The binder covered a surface of MioC, an FMN-binding protein from Ferrimonas, formed mainly by two loops and the helices beside them, where exposed nonpolar side chains lay among acidic ones. All structures and effects on binding described here were estimated by modeling, and none was tested experimentally.

Target sequence: MTIKLALIVGTTMGNAEAVADELLPELEKRQFEVTYSLAPTAELLADCSHWLVVCSTHGAGDLPDNLHPWFDWIQQKPSLNGKKFALCGIGDSSYDTFCGALKQIDPQLRSCGMIPFVDKIEIDVQQLDLPEDQALSWLEQWPIMIR

Starting sequence of the 94-residue minibinder: RRRRRREGMTPEEREREQREEREFLGNQIKRYQLLIAILRAELRAAERDGADGDVIAAIRRKLVRAQKYLIRYTRHYRENLAESARDAARRRRQ

Predicted complex (target, then binder):
């Protein structure tokens, strides 16, 4: 049984896109049917039972510009009951707004009826480990069977 | 509103954000220059010591990724400087 997963990417300097690009082949090896998008629409996401959001934070704690239309739609509280999500944030711990985009996204998805299928990761660009390596290690820790 | 925040920024606020961004980018450039130097030394040691091919390949992958970050941050730094110079030139215009 193939899970249709939307890989939703929010990026300002290319860091989230670099992470998502490395996750994509590993997700496919896990037999996910992946839809990769920087401009997700309700129509594109309708058939995806699972959403993975890889998102950097803009300096003021905001979402990257490319995800604002998607987030505006989420704030209208569409019914997403039965859908699952995971969050991978990329931020800088030297700012008070560290991974602030995830702090906005997490409660909004839950308010639409979504439930996380794995614990989120918050990647700090101040760490010596490359963001891609941190994300890949996190993916490796996912349960063998995703529900 | 998202639109208001972008369009309502004063010249002083924009200049401050540009300086803060440059400071961040400069710090990241230095960190990646150091990481690349470390990885190159590790690669040379692994090759000298006859390490397994999988070990050598893993170091090379990290080196390529680190170099891509350095290139990307350096480009953003240069773009930031160019934007700052254009803003300064506009303020001097008669």
């Amino acid at each position: 049984m193939t899970i249709k997963l939307a890989l939703i990417v929010g990026t300002t300097m290319g860091n989230a896109e670099a992470v998502a690009d490395e996750l994509l082949p590993e997700l496919e090896k896990r037999q996910f049917e992946v839809t990769y998008s920087l401009a997700p629409t309700a129509e594109l996401l309708a058939d995806c039972s699972h959403w993975l959001v890889v998102c950097s934070t803009h300096g003021a704690g905001d979402l990257p510009d490319n995800l604002h239309p998607w987030f505006d739609w989420i704030q209208q509280k569409p019914s997403l009951n039965g859908k699952k999500f995971a969050l991978c944030g990329i931020g800088d711990s030297s700012y008070d707004t560290f991974c602030g985009a995830l702090k906005q996204i997490d409660p909004q998805l839950r308010s639409c009826g979504m439930i996380p299928f794995v614990d989120k990761i918050e990647i700090d660009v101040q760490q010596l480990d490359l963001p891609e390596d941190q994300a890949l290690s996190w993916l490796e820790q996912w349960p063998i069977m995703i529900r | 509103r998202r639109r208001r925040r972008r369009e309502g920024m004063t010249p002083e606020e924009r200049e401050r954000e540009q300086r803060e961004e440059r400071e961040f980018l400069g710090n990241q450039i230095k960190r990646y220059q150091l990481l690349i130097a470390i990885l190159r030394a590790e690669l040379r040691a692994a090759e000298r010591d006859g390490a397994d091919g999988d070990v050598i390949a893993a170091i090379r992958r990290k080196l390529v990724r680190a170099q891509k970050y350095l290139i990307r941050y350096t480009r953003h730094y240069r773009e930031n400087l160019a934007e700052s110079a254009r803003d300064a030139a506009r303020r001097r215009r008669q």

In the starting model, binder Glu21, Phe24 and Leu25 (helix 2) and Tyr73 and His76 (helix 3) surrounded target Met13. Binder Tyr32, Leu35, Lys62, Arg65 and Tyr69 gathered around target Leu130, while binder Arg5 (helix 1) paired with target Asp62. Each step applied substitutions to the working design, the best binder up to that point, and was judged against it.

In step 1, p.Phe24Ile + p.Arg72Ser was computed to be strongly unfavorable. Binder Phe24 had rested against target Met13, Asp92 and Val125, and Arg72, in helix 3, had lain on target Gly14 while hydrogen-bonding to the Met13 backbone and Asn15. The variant had no reliable placement. Isoleucine offers less surface and serine far less reach, so either could have been responsible.

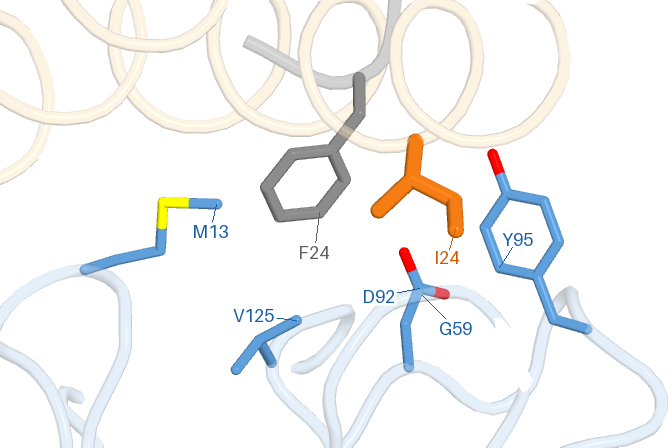
Close-up of p.Phe24Ile near target Met13, Asp92 and Val125, with the old side chain gray, the new one orange and target residues blue. In every panel, a dashed line is a polar contact in that particular model; the description keeps to bonds found in a majority of the models.

Step 2, p.Arg65Ser + p.Tyr69Lys, was computed to be unfavorable. Serine gave up the salt bridges from binder Arg65 to target Glu22 and Asp133. Tyr69 had covered target Asn15, Leu130, Pro131 and Glu132, hydrogen-bonding to the last; lysine bonded to Asn15, paired with Glu132 and still touched Leu130. These new polar contacts apparently did not offset the losses, which included hydrogen bonds from binder Arg72 and His76.

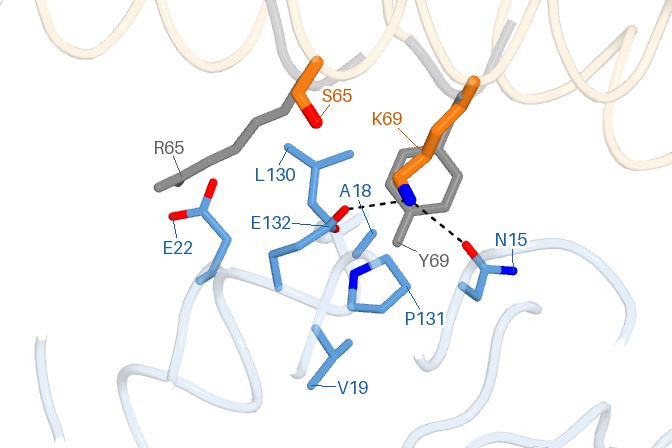
Close-up of p.Arg65Ser + p.Tyr69Lys with target Asn15, Glu22, Leu130 and Glu132.

The computed effect of step 3, p.Tyr69Phe + p.Tyr73Phe, was strongly unfavorable. Both rings remained, but without the hydroxyls suited to bonding with target Glu132 and Asn15, respectively. No dependable complex emerged, suggesting that at least one of these polar groups mattered.

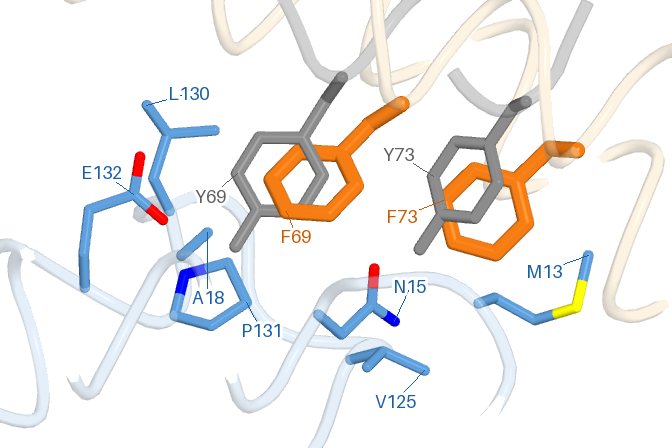
Close-up of p.Tyr69Phe + p.Tyr73Phe with target Met13, Asn15 and Glu132.

Step 4 introduced p.Phe24Tyr + p.Tyr69Phe, also computed to be strongly unfavorable. The binder's orientation was again uncertain. The recurrence of Phe69 pointed to a need for a hydrogen-bond donor facing target Glu132, although a new hydroxyl near target Met13 and Val125 might also have interfered. The starting sequence remained the working design.

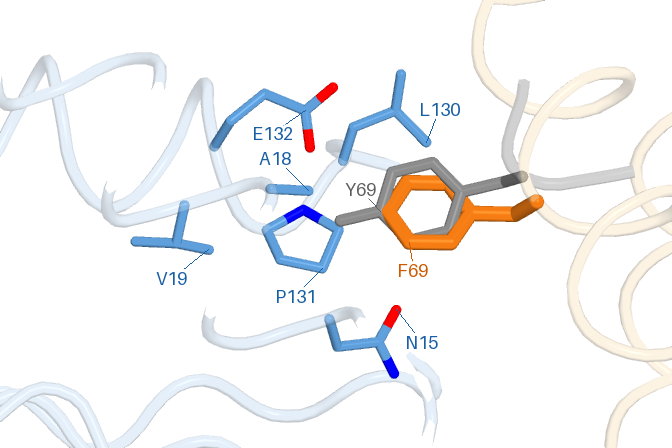
Close-up of p.Tyr69Phe with target Asn15, Leu130, Pro131 and Glu132.

In step 5, p.Glu20Gln + p.Tyr69His was computed to be favorable and became the working design. Binder position 20, in helix 2, only grazed target Tyr95 before and after. His69 gave up the tyrosine's packing against target Leu130 and Pro131 but hydrogen-bonded to both Asn15 and Glu132. A compact polar ring plausibly suited this spot, though removing a negative charge near an acidic target may also have helped.

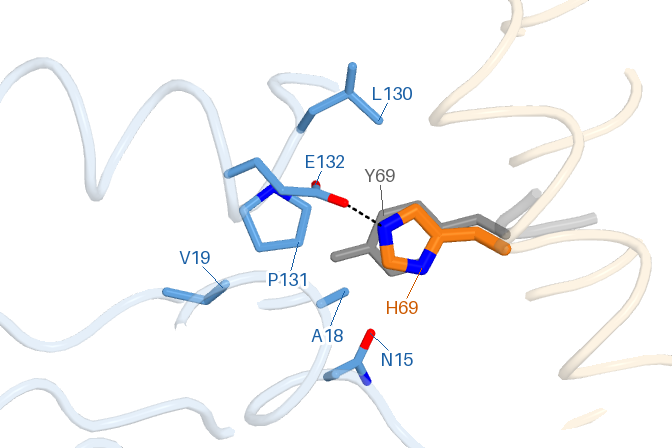
Close-up of p.Tyr69His with target Asn15, Leu130 and Glu132.

A favorable effect was computed for step 6, p.Glu23Arg + p.Arg31Val + p.Tyr73Phe, and all three were carried forward. In helix 2, position 23 made no lasting contact, and Val31 merely brushed target residues 125–128, where arginine had bonded to Gln126. Phe73 lost the hydrogen bond to target Asn15, as did His69, while binder Leu35 gained contact with target Asp129. These contacts did not explain the improvement, but the hydroxyl at position 73 was evidently dispensable here.

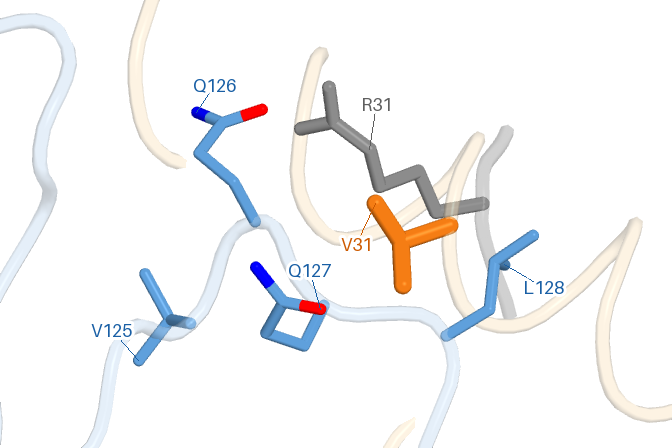
Close-up of p.Arg31Val with target Val125, Gln126, Gln127 and Leu128.

Step 7, p.Arg65Phe + p.Arg72Phe, was computed to be strongly unfavorable. Phenylalanine could reproduce neither the salt bridges from binder Arg65 to target Glu22 and Asp133 nor the hydrogen bonds from Arg72 to target Met13 and Asn15. The variant could not be placed with confidence.

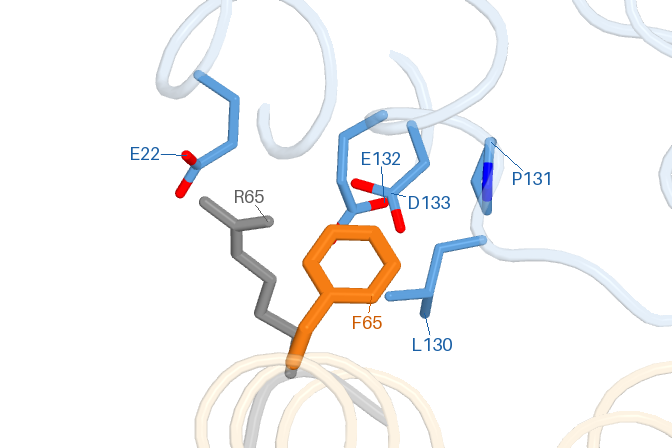
Close-up of p.Arg65Phe, laid onto the earlier design's pose, with target Glu22, Leu130 and Asp133.

For step 8, p.Leu34Gln + p.Arg65Gln + p.Arg72Gln, the computed outcome was strongly unfavorable, again without a settled binding mode. Glutamine can hydrogen-bond but is shorter than arginine and uncharged, so polarity alone may have been insufficient. Binder Leu34, in helix 2, had also provided a nonpolar partner for target Leu128, leaving the cause unresolved.

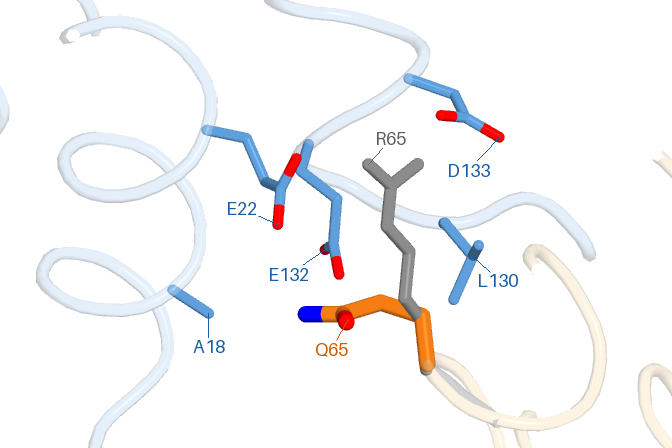
Close-up of p.Arg65Gln, laid onto the earlier design's pose, with target Glu22, Leu130 and Asp133.

Step 9 combined p.Val31Arg + p.Tyr32Gln and was computed to be strongly unfavorable. Both outgoing residues had touched the target only lightly, Tyr32 near target Asn15, Leu130 and Pro131, so direct contacts did not account for the loss of a credible pose. Because earlier working designs had accommodated Arg31, removal of the aromatic ring was the likelier cause.

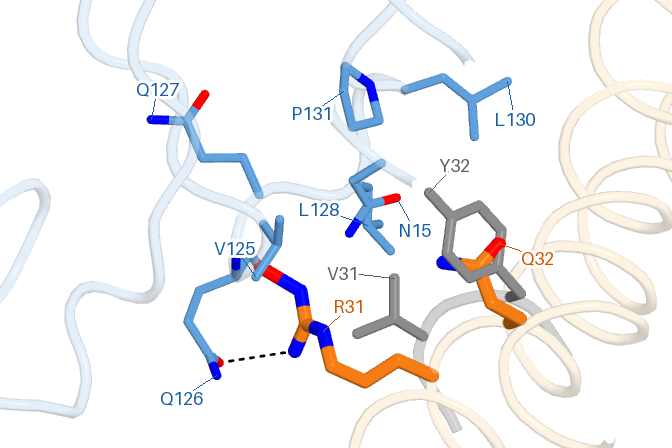
Close-up of p.Val31Arg + p.Tyr32Gln with target Asn15, Gln126, Leu130 and Pro131.

In step 10, p.Glu21Asp + p.His76Leu was computed to be favorable, giving a new working design. Both positions stayed against target Met13, and binder Arg1 gained a hydrogen bond to the backbone of target Thr12. Leucine was plausibly a better partner for the nonpolar methionine, but its effect was not separated from that of the shortened acid.

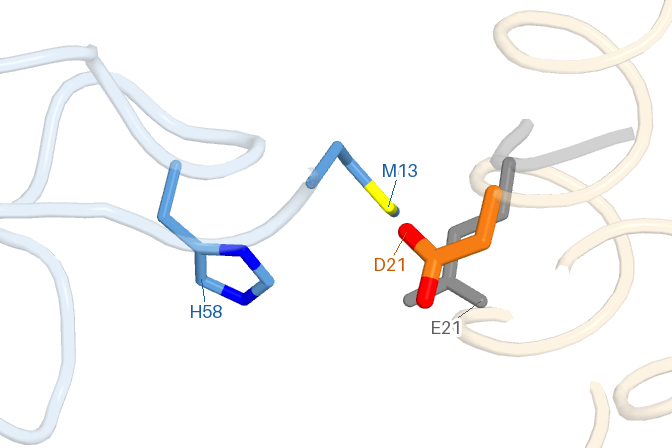
Close-up of p.Glu21Asp with target Met13 and His58.

The substitutions of step 11, p.Gln67Leu + p.Arg72Gln + p.Phe73Tyr, were computed to be strongly unfavorable. Position 67, in helix 3, remained off the interface, and Tyr73 regained its bond to target Asn15. Gln72, however, only skimmed target Met13 and Gly14 and formed none of the arginine's hydrogen bonds, which was probably the main cost. The contacts from binder Arg1 to the target Thr12 backbone and from Leu35 to target Asp129 also lapsed.

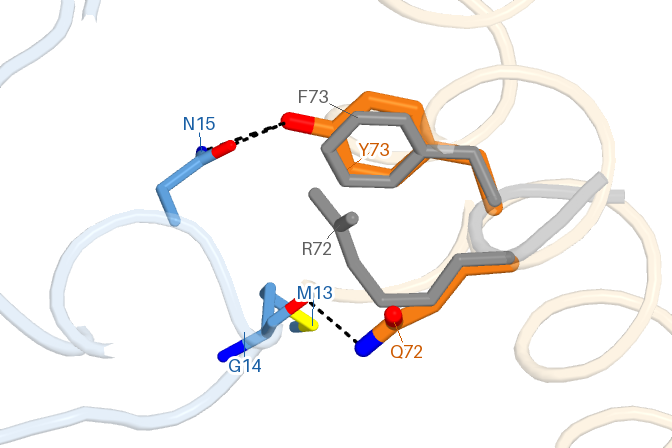
Close-up of p.Arg72Gln + p.Phe73Tyr with target Met13, Gly14 and Asn15.

Step 12, p.Arg1Gln + p.Leu25Tyr + p.Gln28Leu, had a strongly unfavorable computed effect. Gln1 left target Thr12, while Tyr25 met target Met13 more fully than leucine had. Leu28, in helix 2, still touched target Val125 but could not replace the glutamine's hydrogen bond to its backbone. Binder Phe24 also lost Val125, and Arg5 lost its salt bridge to target Asp65. Extra packing on Met13 apparently did not compensate.

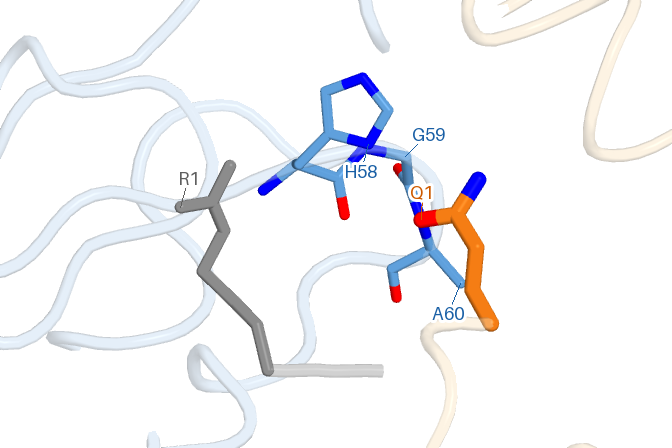
Close-up of p.Arg1Gln, with the old binder laid onto the new pose, near target His58, Gly59 and Ala60.

In step 13, p.Arg5Ser + p.Glu47Arg was computed to be strongly unfavorable. Binder Arg5 had lain against target His58, hydrogen-bonded to it and paired with Asp65, whereas Glu47, in helix 2, had no persistent partner. Loss of the long, charged side chain at position 5 was thus the more plausible reason that no reliable complex was obtained.

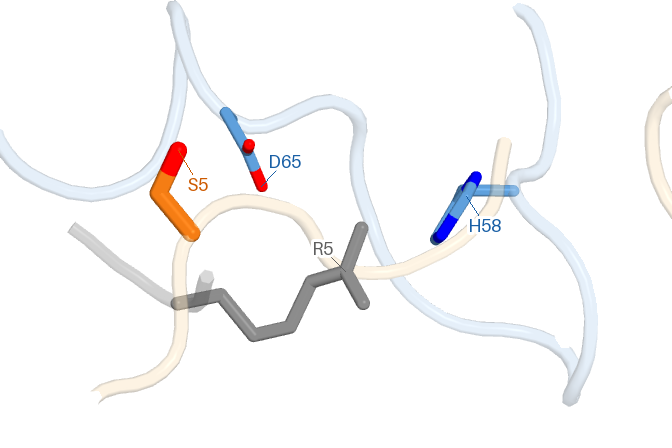
Close-up of p.Arg5Ser, laid onto the earlier design's pose, with target His58 and Asp65.

Step 14, p.Arg1Ser + p.Arg2Pro + p.Lys30Ala, was computed to be neutral and was not retained. Ser1 released target Thr12, Pro2 lay on target Asp62 and His68 instead of Asp65, and position 30, in helix 2, stayed clear of the target. Binder Arg6 took over the Asp65 salt bridge from Arg5, suggesting some redundancy among the N-terminal arginines.

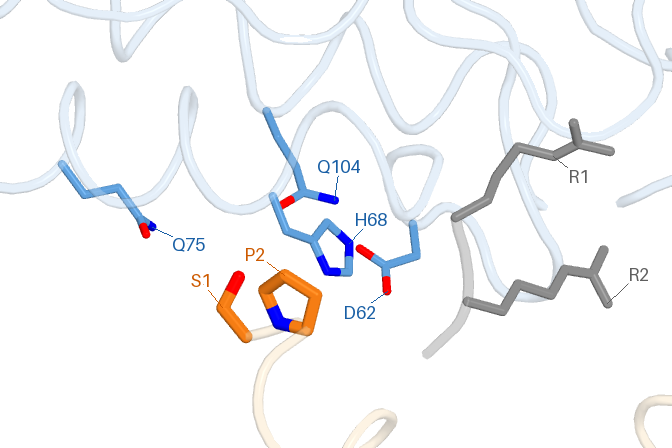
Close-up of p.Arg1Ser + p.Arg2Pro, with the old binder laid onto the new pose, near target Asp62 and His68.

For step 15, p.Arg1Ser + p.Arg2Phe + p.Val31Arg, the computed effect was negligible, and the working design stood. The bond to target Thr12 was lost, Phe2 spread over target Asp65, Asn66 and His68, and Arg31 recovered its bond to the target Gln126 backbone. This tolerance of Arg31 further implicated p.Tyr32Gln in step 9.

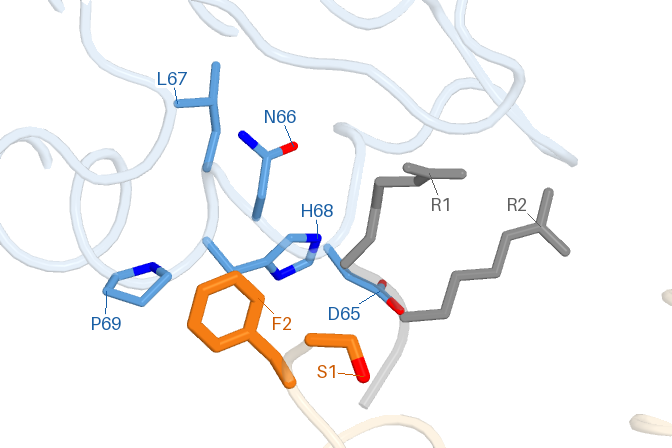
Close-up of p.Arg1Ser + p.Arg2Phe, with the old binder laid onto the new pose, near target Asp65, Asn66 and His68.

Step 16, p.Arg1Ser + p.Arg4Glu + p.Arg61Asp, was computed to be neutral and was set aside. Ser1 lost target Thr12, and neither position 4 (helix 1) nor position 61 (helix 3) engaged the target steadily before or after. Binder Arg65 exchanged its salt bridge to target Glu22 for one to Glu132, and Lys62 paired with target Asp129. Charge reversal away from the interface appeared to be tolerated.

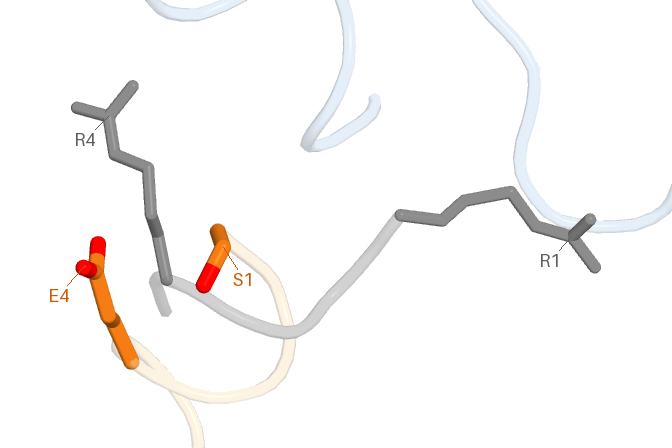
Close-up of p.Arg1Ser + p.Arg4Glu, with the old binder laid onto the new pose and no target residue near enough to be drawn.

The best design overall was that of step 10, carrying p.Glu20Gln + p.Glu21Asp + p.Glu23Arg + p.Arg31Val + p.Tyr69His + p.Tyr73Phe + p.His76Leu. It was computed to be far more favorable than the start, with a confidently modeled interface.

Final sequence: RRRRRREGMTPEEREREQRQDRRFLGNQIKVYQLLIAILRAELRAAERDGADGDVIAAIRRKLVRAQKHLIRFTRLYRENLAESARDAARRRRQ

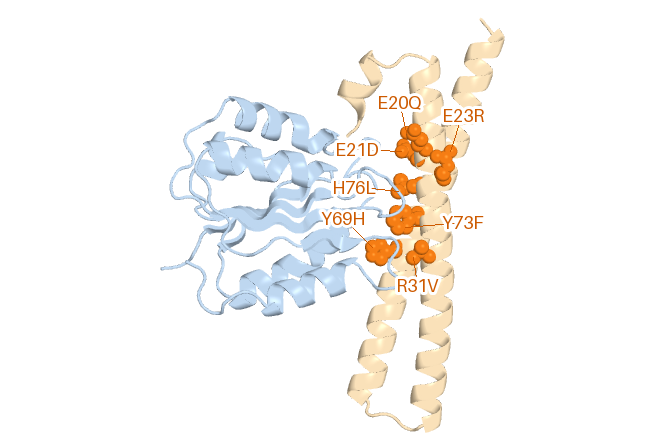
The whole final complex, with the target pale blue, the binder pale orange and side chains differing from the start as orange spheres.

Because substitutions were never made singly, the preferences at individual positions remained inferences. The predictions favored nonpolar cover for the target's exposed hydrophobic residues: binder Phe24 and Leu76 on Met13, Leu34 on Leu128, and Leu35 on Leu130, with Tyr32 kept nearby. Around these, they favored arginine at binder position 72 for the target Met13 backbone and Asn15, at 65 for target Glu22 and neighboring acids, and at 5 for target His58 and Asp65. They also favored a hydrogen-bonding residue at binder position 69 facing target Glu132, with histidine in the best design, and glutamine at 28 for the target Val125 backbone. Binder positions 1, 2 and 31 tolerated variation. The changes to avoid were shortening or neutralizing arginines 5, 65 and 72, and removing the hydrogen-bonding group at position 69 or 28.